# Reading an antibody interface on an FeS cluster biogenesis protein

The starting design is an antibody Fv that sits across a helix and the neighbouring loops and strands of its target, an FeS cluster biogenesis domain-containing protein from Francisellaceae.

Target sequence: MVEVFDPNNSILEVTVAAAKHFEKHLAKDSNNIGIYVGTKLMGCSGLAYDIDFVTQQPADTTVVDQQGLRFFVSNKSMNFLNGLRIDYVKHDFGLYKLEYTNPNESARCGCGESFTV

Starting design: VH: EVQLLESGGGLVQPGGSLRLSCAASGFTFSTAIMSWVRQAPGKGLEWVSSIFAFTDFTYYADSVKGRFTISRDNSKNTLYLQMNSLRAEDTAVYYCARRSILDRNALNAFDVWGQGTTVTVSS VL: QAVLTQPASLSASPGASASLTCTLRSGLNVADEYIYWYQQKPGSPPQYLLRYKSDSNKQQGSGVPSRFSGSKDASANAGILLISGLQSEDEADYYCMINLGNLQVFGGGTKLTVL

The predicted pose of the binder on its target:
């Protein structure tokens, strides 16, 4: 059987583990309505993911609902962010971190915190 | 149609215990933030407790901390409130309520309420 | 004292407007808060009406008539529910609510009578 990929796939995919992590932070202020997802400049390799918890929809964003949570994805960064998958995984020494899988990245710096397009 | 149906209310003596249930239907219960809100006879609304979908986080009003425990069973689409060490001031109608996350018209409001179940704590 | 204070009762005539206040205690600033409003008719559970932060950040519940609106009086440190064109079915109890950290706090409620 051949699985057919839907060409209208989600702008953003979020795992259950990442959703648990995001809910923990949203719960700190019951006025929070969702998570902003964008990019910001960083000196290591140029860009980093920008995650923030918000009480209103930020300007110039597209709403994506995943795992019962609301994400506000930056329109300015949309060409880069489209197809992003966010997970929350165990890394070296037992530390948990957000993990970003993005088909639009060209390279990451050695620290894993920044990337180029 | 989204519905919440409470049960388990009744007459109980001070110091007694009671467990309330809330059967949910018409929405994805496993991802919803759920709450209990009570109303004493002739009085206003009082938030009692909330439980989040993905975390062990539960929150309680000071008036019930240590005596009440909120829980959920996602396989049964059911919210619970275990009430121990009951006092006369716990006498109220207890409402099950959903806190809206995804309805843009109702962000973080209690947008769905059950009909309530009555708890009377009296000798 | 009480986090949110509402007058116990208010009366107004059909066709007039009613202005229901929800005053925050000292130490809280109404400008910082989302004010939620609920209506409750006798024998029924509460129903969500609307929430208000500012004129550019407000949401109306589905099916709630536009004659219900929110505002704030900064000098009184109060949220306001305005009901214009009062109808007999608007006779009900009205509650305000805020989120305070991870907790929810209701006002004591106002019984609105339409005479």
């Amino acid at each position: 059987m051949v699985e057919v990929f839907d060409p209208n796939n989600s702008i953003l995919e979020v795992t259950v583990a990442a959703a648990k992590h995001f809910e923990k932070h949203l719960a700190k202020d019951s006025n929070n309505i969702g998570i902003y997802v964008g990019t910001k400049l960083m000196g290591c390799s140029g860009l980093a993911y920008d995650i923030d918890f918000v009480t209103q929809q930020p300007a110039d964003t597209t709403v994506v609902d995943q795992q019962g949570l609301r994400f506000f994805v930056s329109n300015k960064s949309m060409n880069f962010l489209n197809g992003l998958r966010i997970d929350y995984v165990k890394h070296d020494f037992g530390l948990y971190k957000l993990e970003y899988t993005n088909p639009n990245e060209s390279a990451r710096c050695g620290c894993g915190e920044s990337f180029t397009v | 149609e989204v519905q919440l149906l409470e049960s388990g209310g009744g007459l109980v003596q001070p110091g007694g215990s009671l467990r309330l249930s809330c059967a949910a239907s018409g929405f994805t219960f496993s991802t919803a933030i759920m709450s209990w809100v009570r109303q004493a006879p002739g009085k206003g609304l009082e938030w009692v407790s909330s439980i989040f979908a993905f975390t062990d986080f539960t929150y309680y009003a000071d008036s019930v901390k240590g005596r009440f425990t909120i829980s959920r069973d996602n396989s049964k689409n059911t919210l619970y409130l275990q009430m121990n060490s009951l006092r006369a001031e716990d006498t109220a109608v207890y409402y099950c309520a959903r806190r809206s996350i995804l309805d843009r018209n109702a962000l973080n409001a209690f947008d769905v309420w059950g009909q309530g179940t009555t708890v009377t704590v009296s000798s | 004292q009480a986090v949110l204070t509402q007058p116990a009762s208010l009366s107004a005539s059909p066709g007039a407007s009613a202005s229901l206040t929800c005053t925050l205690r000292s130490g809280l600033n109404v400008a910082d808060e989302y004010i939620y409003w609920y209506q409750q008719k006798p024998g029924s559970p509460p129903q969500y009406l609307l929430r208000y932060k500012s004129d550019s950040n407000k949401q109306q519940g589905s099916g709630v008539p536009s004659r219900f609106s929110g505002s704030k009086d900064a000098s009184a440190n109060a949220g306001i529910l305005l009901i214009s064109g009062l109808q007999s079915e608007d006779e009900a109890d009205y509650y305000c609510m805020i989120n305070l950290g991870n907790l929810q706090v209701f006002g004591g409620g106002t019984k609105l009578t339409v005479l």

All structures and binding outcomes here are computed, not measured. HC and LC mark the antibody's heavy and light chains, each numbered sequentially.

CDR-H2 lies along the helix, where HC Phe52, Phe54, Thr55 and Phe57 meet target Glu23 and its neighbours. CDR-H3 reaches target Ile33 and Arg70 and shares the loop around target Ser30 with CDR-L3. LC Tyr34 and Asn57 hydrogen-bond to target Thr55 and Gln56, respectively. Each design below makes one replacement in the best design so far.

## HC Ala53Pro

With HC Ala53Pro, the modelled interaction gets stronger, and the replacement is carried forward. This CDR-H2 alanine makes a backbone hydrogen bond to target Glu23. Proline has no backbone NH to donate and rests against the glutamate instead. Its rigid ring may steady the loop enough to outweigh the lost bond.

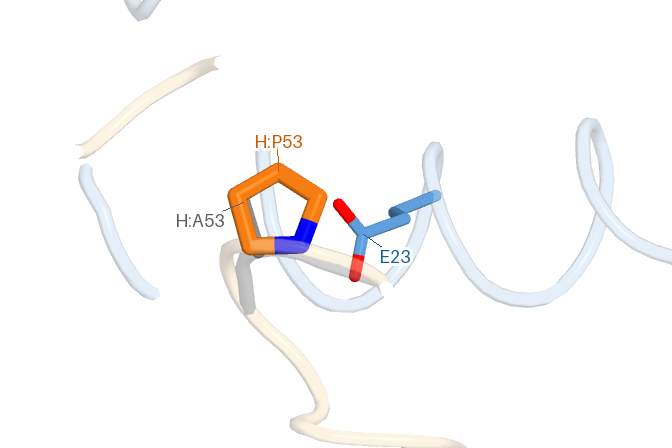
HC Ala53Pro beside target Glu23, with the old side chain in gray, the new one in orange and the target in blue. Dashes in these pictures mark polar contacts in a single prediction; the discussion ignores those that don't recur across predictions.

## LC Asn57Asp

LC Asn57Asp is predicted to be tolerated, scoring about the same, so asparagine stays. In CDR-L2, the similarly shaped aspartate still touches target Gln56 but loses the hydrogen bond to it. That bond therefore seems dispensable.

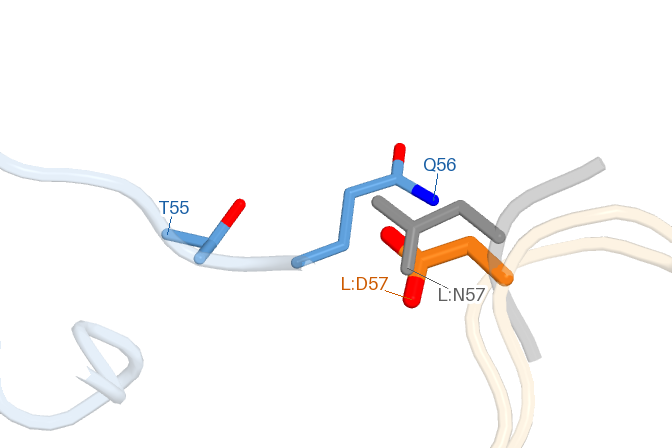
LC Asn57Asp with target Thr55 and Gln56.

## HC Thr55Lys

HC Thr55Lys brings a large predicted loss and is dropped. The threonine nestles against target Lys20, Glu23 and Lys24, bonding to Glu23 through both backbone and side chain. The variant cannot be placed reliably. Although lysine might pair with the glutamate, it removes the hydroxyl and probably brings positive charge too near the target's lysines.

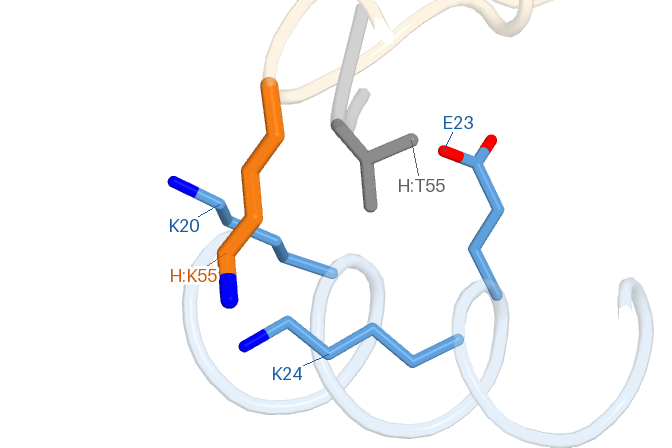
HC Thr55Lys laid onto the earlier design's pose, with target Lys20, Glu23 and Lys24.

## HC Leu102Lys

By the model, HC Leu102Lys is far less likely to bind, and leucine is retained. This CDR-H3 residue lies against target Asp65, Gly68, Leu69 and Arg70, with a backbone hydrogen bond to Arg70. Lysine yields no trustworthy arrangement, perhaps because its charge is costly to shield from water so close to an arginine.

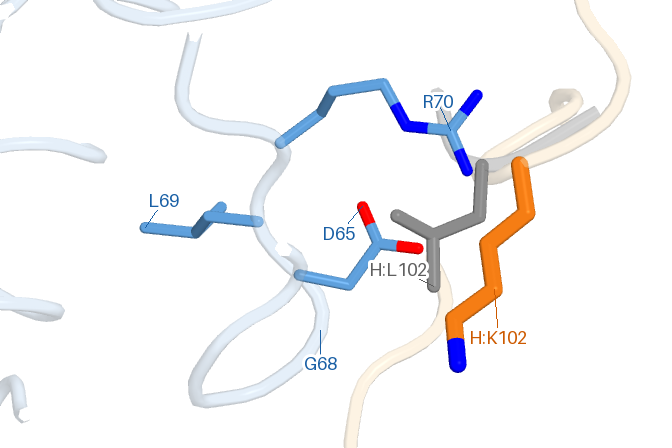
HC Leu102Lys with target Asp65, Gly68, Leu69 and Arg70.

## HC Thr31Asp

HC Thr31Asp is predicted to be highly damaging and is set aside. Threonine in CDR-H1 touches target Gln67 and Gly68, while the aspartate design has no dependable placement. A carboxylate may sit poorly against this uncharged loop, though the contacts offer no firm explanation.

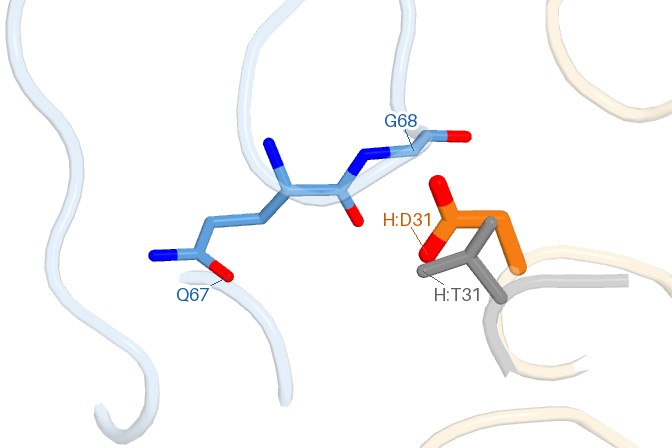
HC Thr31Asp overlaid on the earlier design's pose, with target Gln67 and Gly68.

## HC Phe52Tyr

HC Phe52Tyr gives a predicted gain and joins HC Pro53 in the best design so far. Either ring leans on target Glu23 and Ala27, and the added hydroxyl shows no hydrogen bond to the target. Elsewhere, LC Gln104 gains one to target Ser30, so the benefit may come from a small adjustment in how the antibody sits.

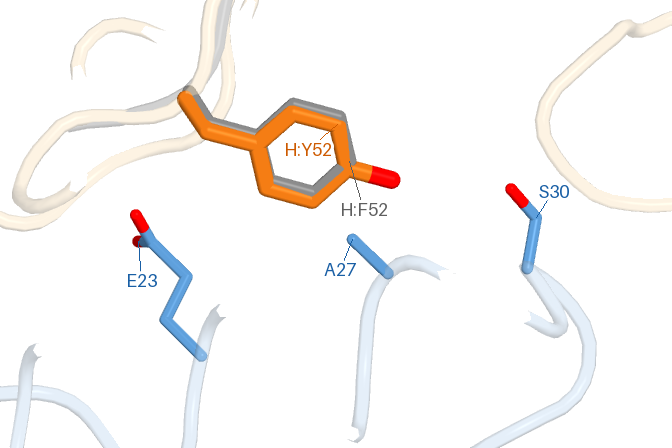
HC Phe52Tyr with target Glu23, Ala27 and Ser30.

## HC Phe57Trp

The modelled interaction gets much weaker with HC Phe57Trp, so phenylalanine remains. Its ring lies against target Lys24, whose long hydrocarbon stem suits a flat nonpolar partner. With tryptophan, the model finds no convincing complex, suggesting that the larger ring does not fit here.

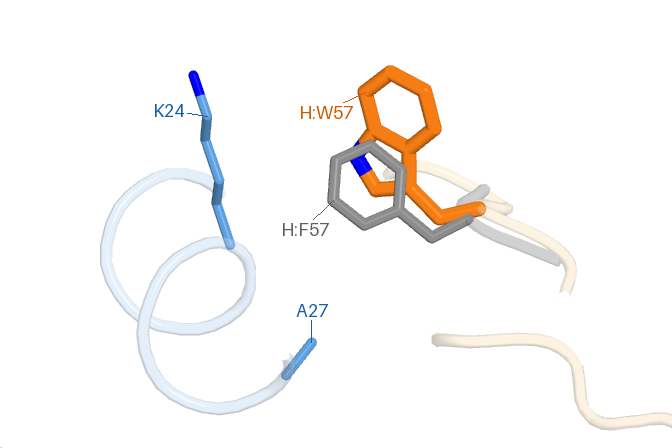
HC Phe57Trp laid onto the earlier design's pose, with target Lys24 and Ala27.

## LC Tyr34His

LC Tyr34His is inferior by the score and is not kept. The CDR-L1 tyrosine touches target Asn31 and Thr55 and hydrogen-bonds to the latter. Histidine reaches only Asn31, apparently too short to span the gap.

LC Arg51 also loses its bonds to the backbone of those target residues. HC Ile101 parts from target Leu69, although HC Leu102 gains contact with target Arg70.

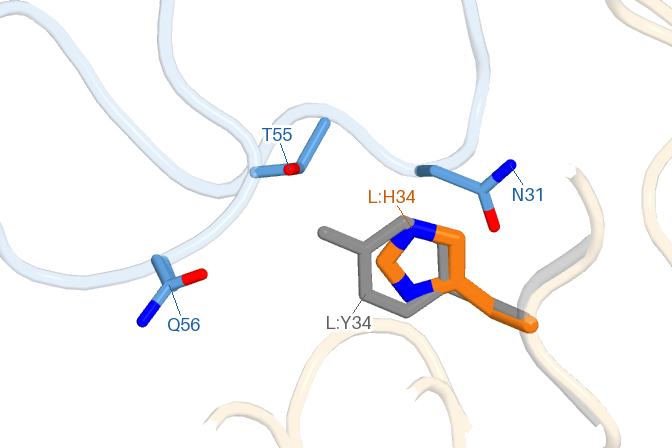
LC Tyr34His with target Asn31, Thr55 and Gln56.

## HC Leu102Ile

HC Leu102Ile leaves the modelled interaction essentially unchanged, and leucine stays. Isoleucine preserves the contacts with target Asp65 and Gly68 and the backbone bond to Arg70. It picks up target Leu69 as HC Ile101 loses it, while HC Thr55 loses touch with target Lys20. Set beside the lysine result, this suggests that nonpolar character matters more than exact branching.

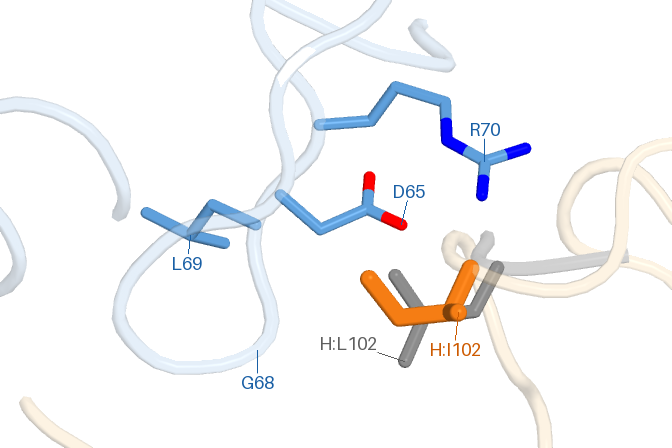
HC Leu102Ile with target Asp65, Gly68, Leu69 and Arg70.

## LC Tyr34Phe

A large predicted loss follows LC Tyr34Phe, so tyrosine is retained. The ring still meets target Asn31 and Thr55, but without the hydroxyl its hydrogen bond to Thr55 disappears. LC Arg51 again loses its bonds to the target backbone, and HC Arg99 loses its bond to target Ser30. The hydroxyl may help organize a wider polar network.

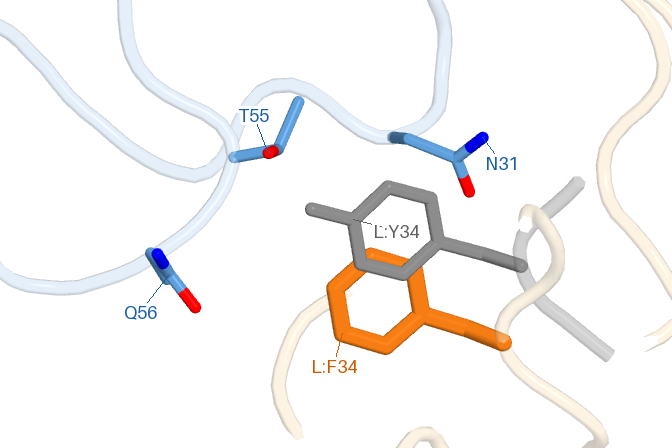
LC Tyr34Phe with target Asn31, Thr55 and Gln56.

## LC Asn57Met

LC Asn57Met is far inferior by the score and is discarded. Where asparagine lies against target Gln56 and hydrogen-bonds to it, methionine only grazes it. LC Tyr34 loses its contact with target Asn31 and its bond to target Thr55, and HC Ile101 leaves target Leu69. A new bond from HC Tyr59 to the backbone of target Ala27 does not compensate. Since aspartate is tolerated, methionine's length or nonpolar character is a likelier cause than the missing Gln56 bond.

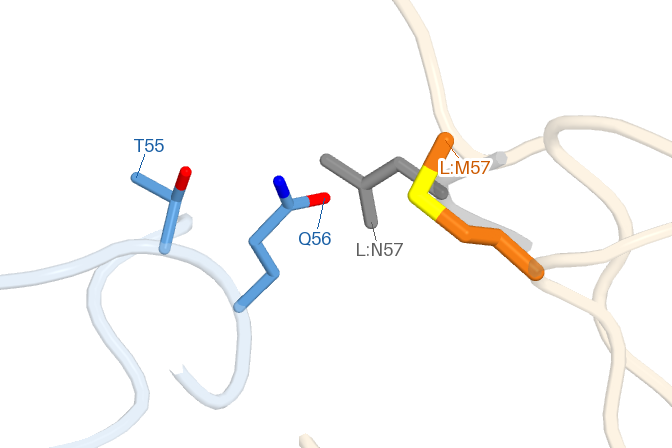
LC Asn57Met with target Thr55 and Gln56.

## LC Asn57Tyr

LC Asn57Tyr makes the design much less likely to bind, by the model, and asparagine again stays. The predicted complex is too uncertain to show what becomes of the contact with target Gln56. A bulky ring probably crowds a site suited to short polar side chains.

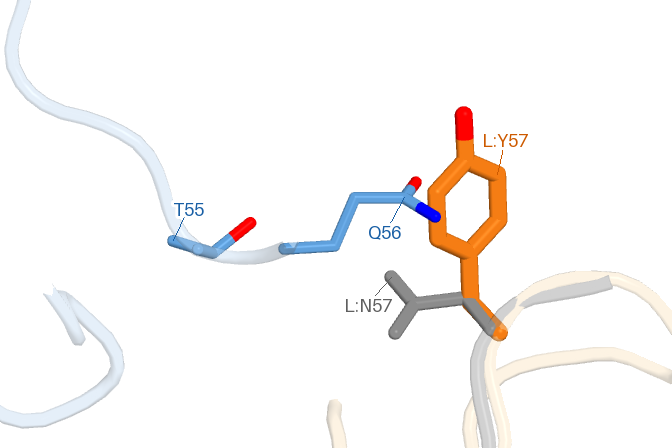
LC Asn57Tyr overlaid on the earlier design's pose, with target Thr55 and Gln56.

## HC Phe54Leu

HC Phe54Leu is predicted to be advantageous and is carried forward. Leucine keeps the contacts with target Ala19, Lys20 and Glu23 and the backbone bond to Glu23, giving up Val16 and Gln67 while reaching Leu69.

Elsewhere, HC Leu102 gains contact with target Arg70, and LC Tyr36 bonds to target Asn31. HC Thr31 loses target Gln67, and HC Thr55 loses target Lys24. The smaller side chain may let the antibody settle more comfortably against the helix.

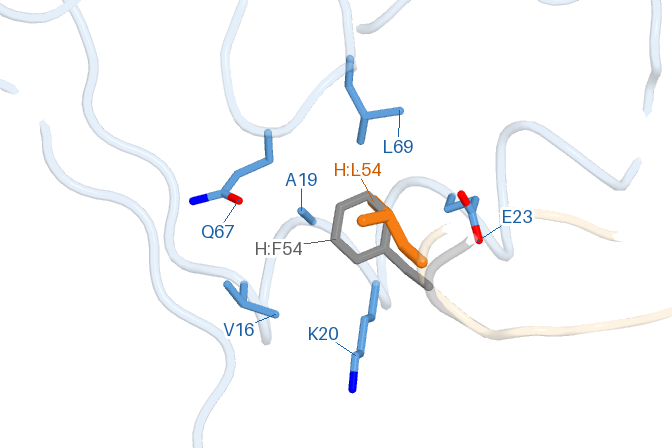
HC Phe54Leu with target Val16, Ala19, Lys20, Glu23, Gln67 and Leu69.

## HC Tyr52Ala

With HC Tyr52Ala, the modelled interaction gets weaker, so tyrosine stays. Alanine still touches target Glu23 but no longer reaches Ala27. HC Leu54 also loses contact with target Lys20, and HC Thr55 no longer rests against Glu23. The ring seems both to cover the helix and to support its CDR-H2 neighbours.

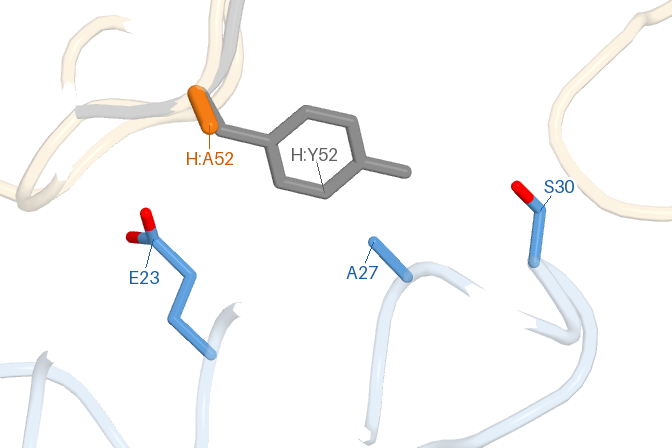
HC Tyr52Ala with target Glu23, Ala27 and Ser30.

## The resulting design

The best design overall combines HC Phe52Tyr, Ala53Pro and Phe54Leu, all in CDR-H2. It is far superior to the start by the score, and its interface is predicted with confidence.

Final design: VH: EVQLLESGGGLVQPGGSLRLSCAASGFTFSTAIMSWVRQAPGKGLEWVSSIYPLTDFTYYADSVKGRFTISRDNSKNTLYLQMNSLRAEDTAVYYCARRSILDRNALNAFDVWGQGTTVTVSS VL: QAVLTQPASLSASPGASASLTCTLRSGLNVADEYIYWYQQKPGSPPQYLLRYKSDSNKQQGSGVPSRFSGSKDASANAGILLISGLQSEDEADYYCMINLGNLQVFGGGTKLTVL

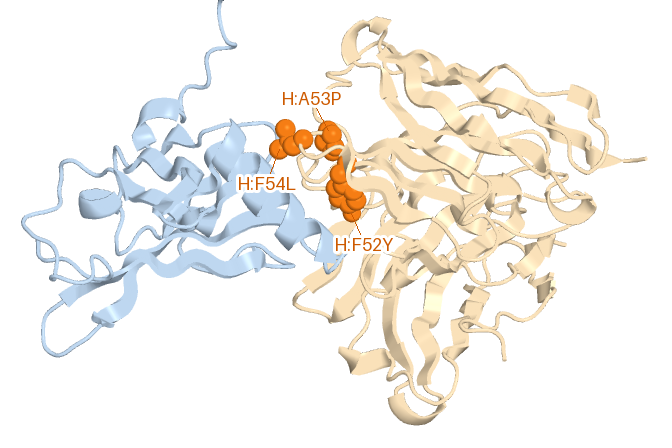
The whole final complex, with the target in pale blue, the antibody in pale orange and the side chains that differ from the start as orange spheres.

## What this target wants from a binder

Along the helix around target Glu23, the predictions favor a closely fitted CDR-H2: an aromatic ring at HC 52, preferably tyrosine, followed by proline, leucine and a hydrogen-bonding threonine, with phenylalanine at HC 57. Near target Gly68, they favor threonine at HC 31 and a branched nonpolar residue, leucine or isoleucine, at HC 102.

At target Thr55 and Gln56, they favor the hydroxyl-bearing ring of LC Tyr34 and a short polar residue, asparagine or aspartate, at LC 57. The target loop from Ser30 to Asn32 draws modelled hydrogen bonds from HC Arg99 and Asn108 and from LC Tyr36, Asn99, Gly101 and Gln104, though no replacement tests those positions.

The predictions argue against lysine at HC 55 or 102, aspartate at HC 31, and extra bulk at HC 57 or LC 57. They also disfavor stripping the ring from HC 52 or giving up the hydroxyl of LC Tyr34.